Q: One lysine on the target meets both helices of this 70-residue minibinder, through packing, hydrogen bonding and a salt bridge. The target is a helix-turn-helix transcriptional regulator from Comamonas.

Its sequence is: MEAELQALRAEVGALKEAVTLMARIKGERLTTAQVEERIGRTRQTIMAMVRRGDFPEPCKDGRWLLSDILEWEADKKR

The starting binder is: PSIAEAKAIVAIKKEAVKILKDSIEAELAHPEKYSKATVRELKNMYAELSKSGARLDSVQARLDKLEANQ

Backbone model:
Amino acid sequence: MEAELQALRAEVGALKEAVTLMARIKGERLTTAQVEERIGRTRQTIMAMVRRGDFPEPCKDGRWLLSDILEWEADKKR
Amino acid sequence: PSIAEAKAIVAIKKEAVKILKDSIEAELAHPEKYSKATVRELKNMYAELSKSGARLDSVQARLDKLEANQ
């Protein structure tokens, strides 16, 4: 049902905001390997995306904030 | 906007919950490294993540039912 799907999508949205906020407060970071596994792209591709401005920049330690990745995933449209 | 798209989003958020819970478990294995206030905040966040995870599991089940009925 389209109405039930819309209600479920709204619930997912609220949960997304809560999880992203908790990730930001905790400051959790992912290694390059974890990002590769999560995004499904190679390190070379990810770094090329960073250079183009299509992916969040890593922190000085070479890791990514989980919250940045979650926000990127949420804003990704096409 | 499909059931499959919603399921993919749920899977992404469930994985994020797992990552955060695992990290908190590792930190709480050595609570002496942190202030009492920080330990309390970690425990509170763990509880909230557990509730979010349970809600994501529920949403997943409801999406699976919708998919089976299409």
């Amino acid at each position: 049902m389209e109405a039930e799907l819309q209600a479920l999508r709204a619930e997912v949205g609220a949960l997304k905001e809560a999880v992203t906020l908790m990730a930001r407060i905790k400051g959790e970071r992912l290694t390059t390997a974890q990002v590769e596994e999560r995004i499904g792209r190679t390190r070379q591709t990810i770094m090329a995306m960073v250079r183009r401005g299509d992916f969040p920049e890593p922190c000085k330690d070479g890791r990514w904030l989980l919250s940045d990745i979650l926000e990127w995933e949420a804003d990704k449209k096409r | 906007p499909s059931i499959a798209e919603a399921k993919a989003i749920v899977a992404i958020k469930k994985e994020a919950v797992k990552i955060l819970k695992d990290s908190i478990e590792a930190e709480l294995a050595h609570p002496e490294k942190y202030s009492k206030a920080t330990v309390r905040e970690l425990k509170n966040m763990y509880a909230e993540l557990s509730k979010s995870g349970a809600r994501l599991d529920s949403v997943q089940a409801r999406l699976d039912k919708l998919e089976a009925n299409q």

How are mutations judged?

A: Every structure and outcome here is computed, and none comes from a binding experiment. Each trial mutates the reference, the best binder so far, and is compared with it.

Q: What comes of tyrosine in place of the binder's Glu5, which grazes target Arg9 from helix 1?

A: Predicted affinity is about the same. The binder adopts a different pose, in which the tyrosine finds no lasting partner.

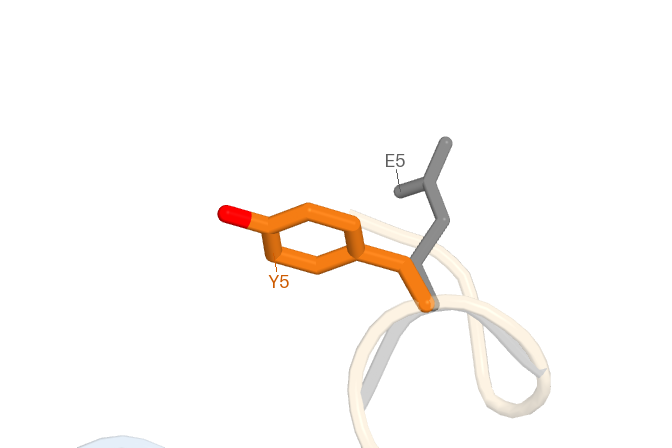
Tyrosine in place of Glu5, with the old side chain gray, the new one orange, and target residues, in close-ups that include them, blue. Each close-up shows one of several predicted models, with close polar atoms joined by dashes; the text counts only contacts that most of the models share.

Q: And tryptophan in place of that same Glu5?

A: The calculation again has no real preference. The pose shifts and the ring makes no steady contact, suggesting that this position contributes little.

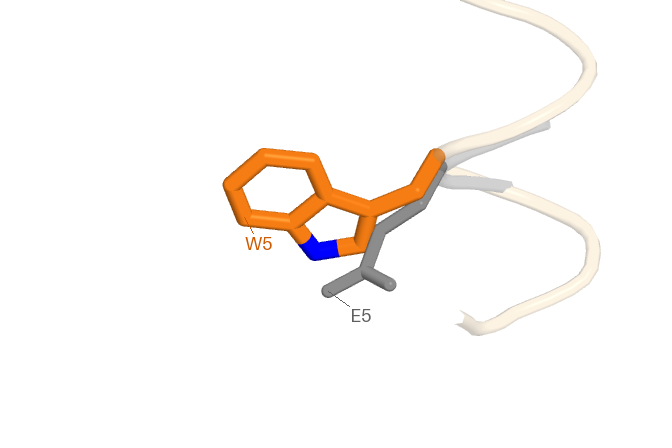
Tryptophan in place of Glu5.

Q: In helix 2, binder Leu49 rests against target Met22. What about alanine in its place?

A: That is predicted to weaken binding greatly. No reliable pose emerges, but alanine is probably too short to cover the methionine.

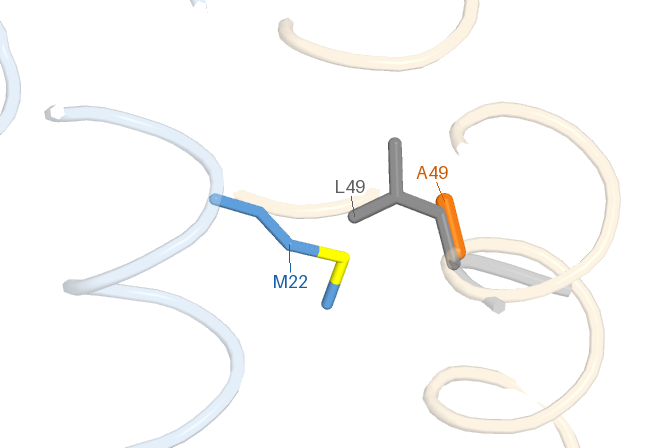
Alanine in place of Leu49, with target Met22.

Q: Arg55, on the same helix, packs against target Glu11 and Leu15 and forms a salt bridge with the glutamate. How does threonine in place of Arg55 fare?

A: Predicted affinity is lower. The binder cannot be placed with confidence, though a short, neutral side chain would presumably forfeit the salt bridge.

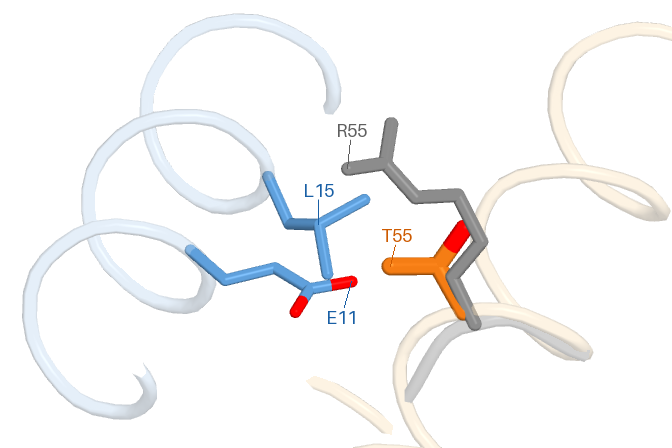
Threonine in place of Arg55, with target Glu11 and Leu15.

Q: What about phenylalanine in place of Arg55, facing those same partners?

A: It is strongly disfavored by the calculation, and the pose is uncertain. A ring offers nonpolar surface but no charge to pair with target Glu11.

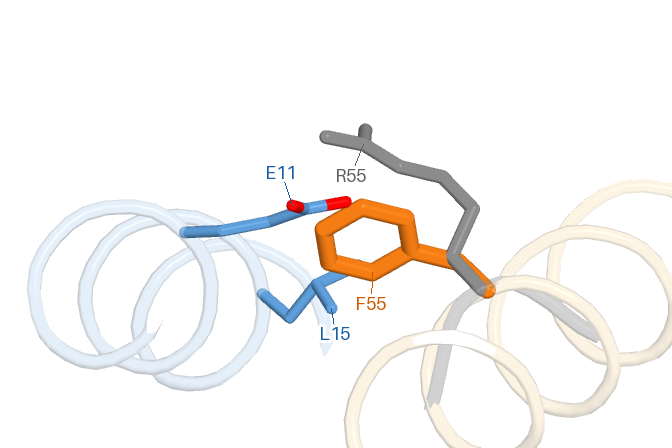
Phenylalanine in place of Arg55, with target Glu11 and Leu15.

Q: Farther along helix 2, Leu63 lies against target Leu8. What does valine in place of Leu63 do?

A: Predicted affinity falls sharply, leaving no dependable pose. Valine is also hydrophobic, but it is shorter and less suited to a helix, and either difference could matter.

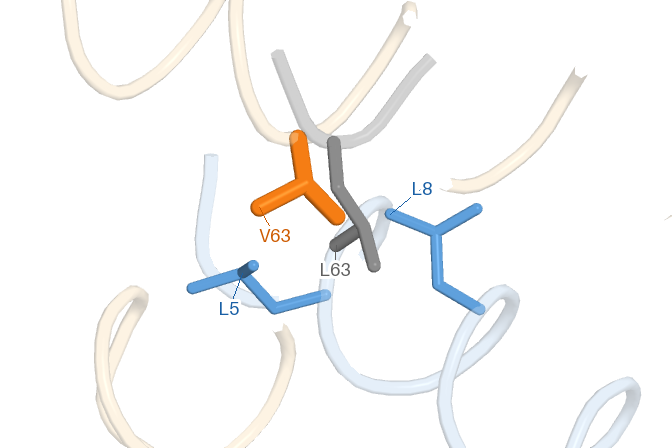
Valine in place of Leu63, with target Leu5 and Leu8.

Q: Back beside target Glu11 and Leu15, what about tryptophan in place of Arg55?

A: Binding is predicted to be much weaker, again without a trustworthy pose. Threonine, phenylalanine and tryptophan all remove the positive charge, a likely shared cost, and the rigid rings may also fit poorly.

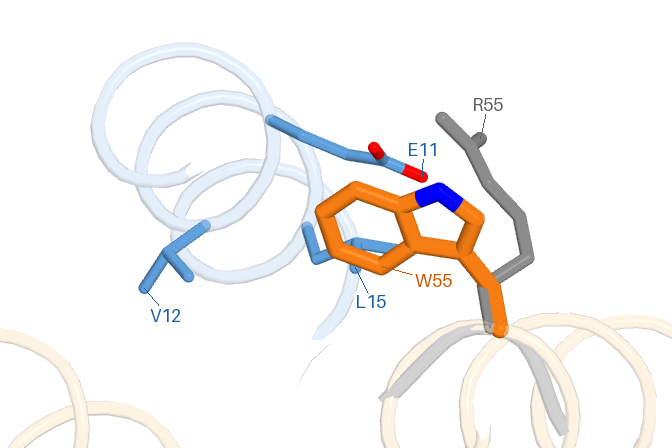
Tryptophan in place of Arg55, with target Glu11, Val12 and Leu15.

Q: In helix 1, binder Ala16 touches target Leu70. What happens with phenylalanine in its place?

A: Predicted binding hardly changes, so the starting design remains the reference. The ring meets target Leu15 in a different pose, perhaps because the binder must move to accommodate it.

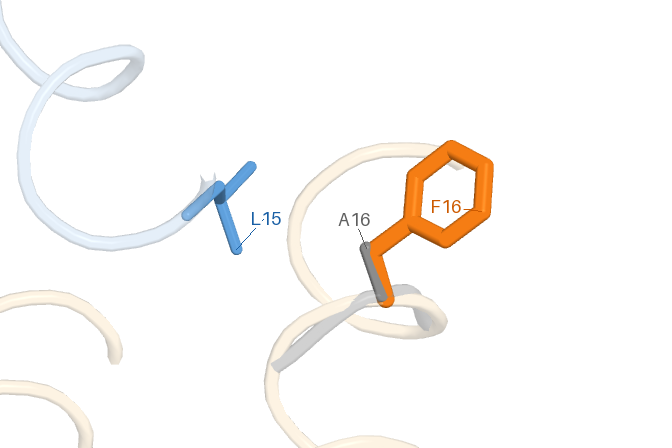
Phenylalanine in place of Ala16, with target Leu15.

Q: Binder Ala6, early in helix 1, has no consistent contact with the target. What about leucine in place of Ala6?

A: The calculation strongly favors it, and this variant becomes the reference. Leu6 packs against target Arg9 and Val12, probably bridging a gap that alanine cannot span. Elsewhere, binder Ile9, Lys13 and Leu66 gain contacts with target Lys16, Val19 and Leu8, respectively, while binder Ile3 leaves target Leu5.

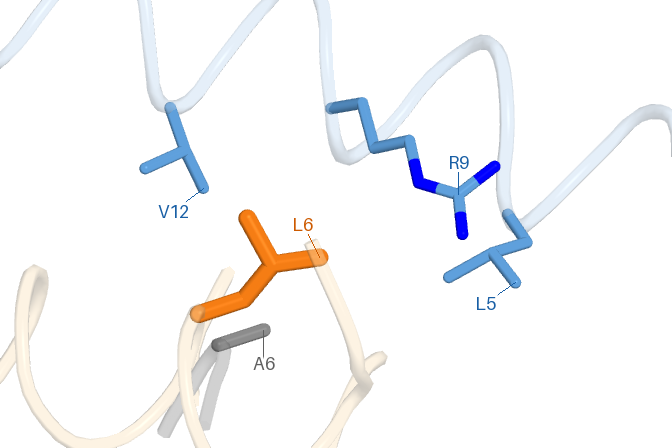
Leucine in place of Ala6, with target Leu5, Arg9 and Val12.

Q: With Leu6 carried forward, what about tryptophan in place of Leu42, a helix 2 residue that only brushes target Lys26?

A: The prediction is essentially level, and the reference stays. Tryptophan also just skims the lysine, so its bulk seems to add no useful contact.

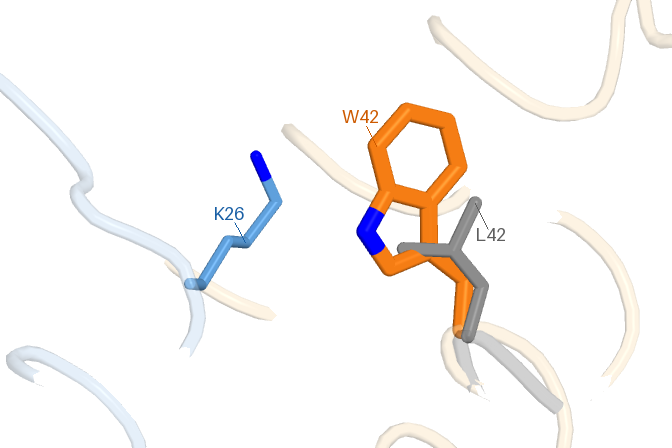
Tryptophan in place of Leu42, with target Lys26.

Q: Glu48, also in helix 2, scarcely reaches target Met22. How does phenylalanine in its place compare?

A: Predicted affinity is similar, so the mutation is not kept. The ring settles against target Ala18 and Met22, but binder Met45 loses target Ile25. The gain and loss may cancel.

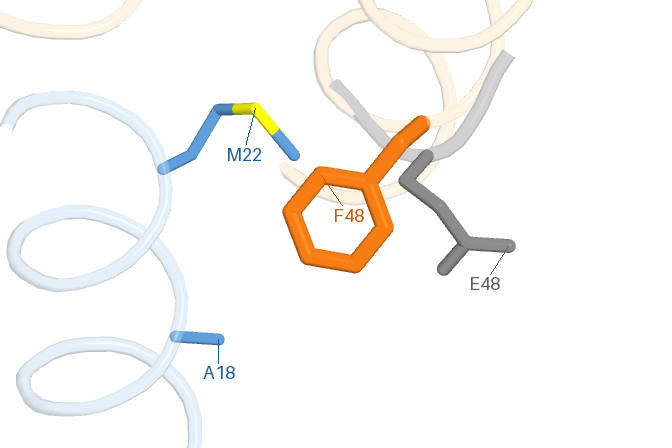
Phenylalanine in place of Glu48, with target Ala18 and Met22.

Q: What about serine in place of Leu56, which presses on target Leu15 from helix 2?

A: This mutation is heavily disfavored by the calculation. There is no reliable pose to inspect, but a small polar side chain likely gives up the hydrophobic fit between the leucines.

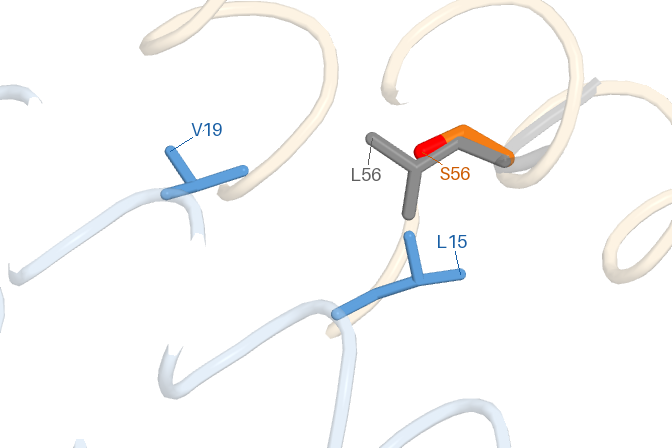
Serine in place of Leu56, with target Leu15 and Val19.

Q: Binder Lys13, in helix 1, lies along target Lys16 and Val19 and hydrogen-bonds to target Thr20. What does arginine in place of Lys13 do?

A: It is predicted to strengthen binding and joins Leu6 in the reference. Arginine keeps those contacts, reaches target Leu70 and hydrogen-bonds to the backbone of target Lys16. Its longer reach and broader polar tip plausibly explain the gain.

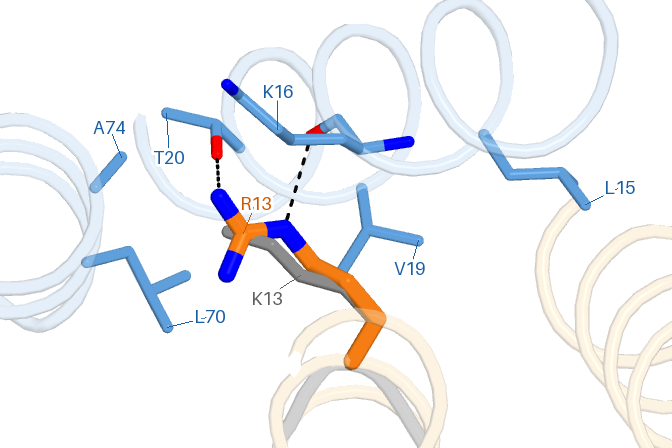
Arginine in place of Lys13, with target residues including Lys16, Val19, Thr20 and Leu70.

Q: Starting from those contacts, what about leucine in place of Arg13?

A: Predicted affinity is higher, making this the reference. Leu13 gives up the hydrogen bonds and the contact with target Leu70, and packs against target Leu15, Lys16 and Val19. Binder Ile12 gains a backbone hydrogen bond to target Arg38, and binder Ile19 picks up target Glu28 and Leu30. Meanwhile, binder Ile9 and Val10 lose target Lys16 and Val12, respectively, and binder Arg62 loses its salt bridge to target Glu11.

Arginine and leucine each reach a target leucine that lysine misses, so nonpolar packing may matter more here than charge, although the shifts elsewhere could contribute.

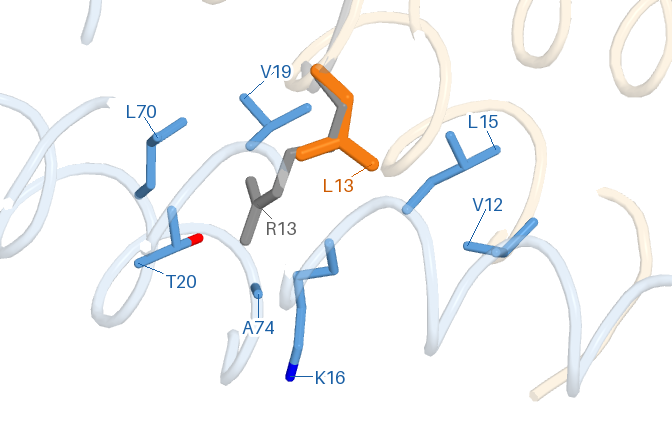
Leucine in place of Arg13, with target residues including Leu15, Lys16, Val19 and Thr20.

Q: Binder Ala16 still sits against target Leu70. What about glutamate in its place?

A: Predicted binding is far weaker, so alanine stays. Glutamate contacts target Val19 and binder Leu20 gains target Lys26, but binder Ile12 loses target Arg38 and Glu73, and binder Ile19 loses target Glu28. Since phenylalanine is tolerated in the starting design, albeit in another pose, charge in nonpolar surroundings seems a likelier cause than size alone.

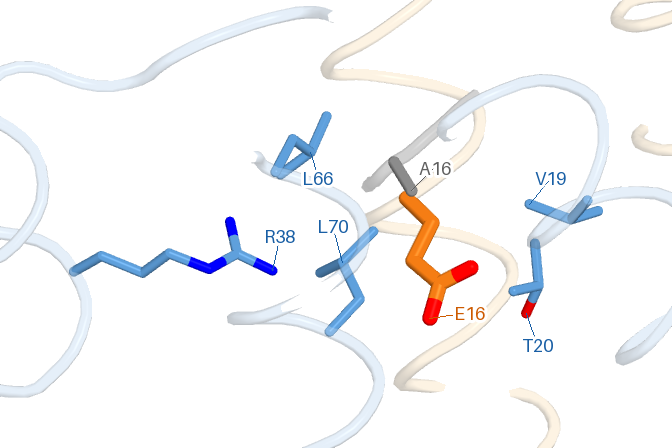
Glutamate in place of Ala16, with target residues including Val19, Arg38 and Leu70.

Q: Binder Ser52, in helix 2, lightly touches target Leu15, Val19 and Met22. How does isoleucine in place of Ser52 fare?

A: The calculation rates it about even, and the reference holds. Isoleucine meets target Ala18, a gain possibly offset as binder Val17 loses target Val19 and binder Met45 loses target Ile25.

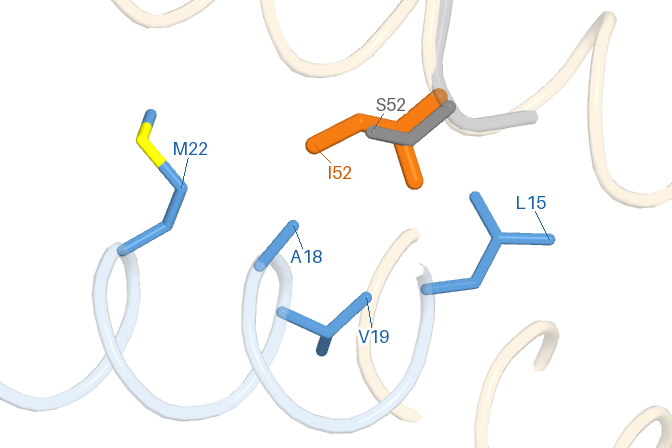
Isoleucine in place of Ser52, with target Leu15, Ala18, Val19 and Met22.

Q: Which design comes out best overall?

A: The one with leucine in place of both Ala6 and Lys13. Its predicted affinity is far higher than that of the start, and its interface is modelled with confidence.

Its sequence is: PSIAELKAIVAILKEAVKILKDSIEAELAHPEKYSKATVRELKNMYAELSKSGARLDSVQARLDKLEANQ

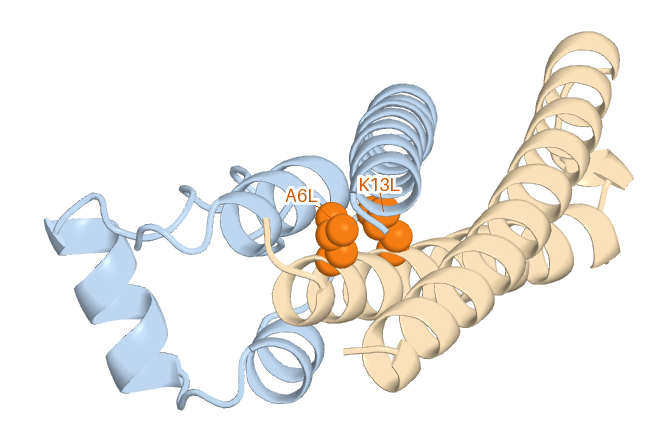
The final complex, with the target pale blue, the binder pale orange, and side chains that differ from the start as orange spheres.

Q: What does this target want from a binder?

A: The predictions favor leucines at binder positions 6, 13, 49, 56 and 63, covering the helical strip of target Leu8, Val12, Leu15, Val19 and Met22. They also favor keeping binder Arg55 opposite target Glu11. In the model, binder Ser23 and Glu27 supply polar partners for target Lys26, though no trial tests them.

The calculation disfavors shortening the leucines at binder positions 49, 56 and 63, replacing Arg55 with neutral residues, or putting glutamate at position 16. Extra bulk at binder positions 5, 42, 48 and 52 brings no predicted benefit, even where it makes a new contact.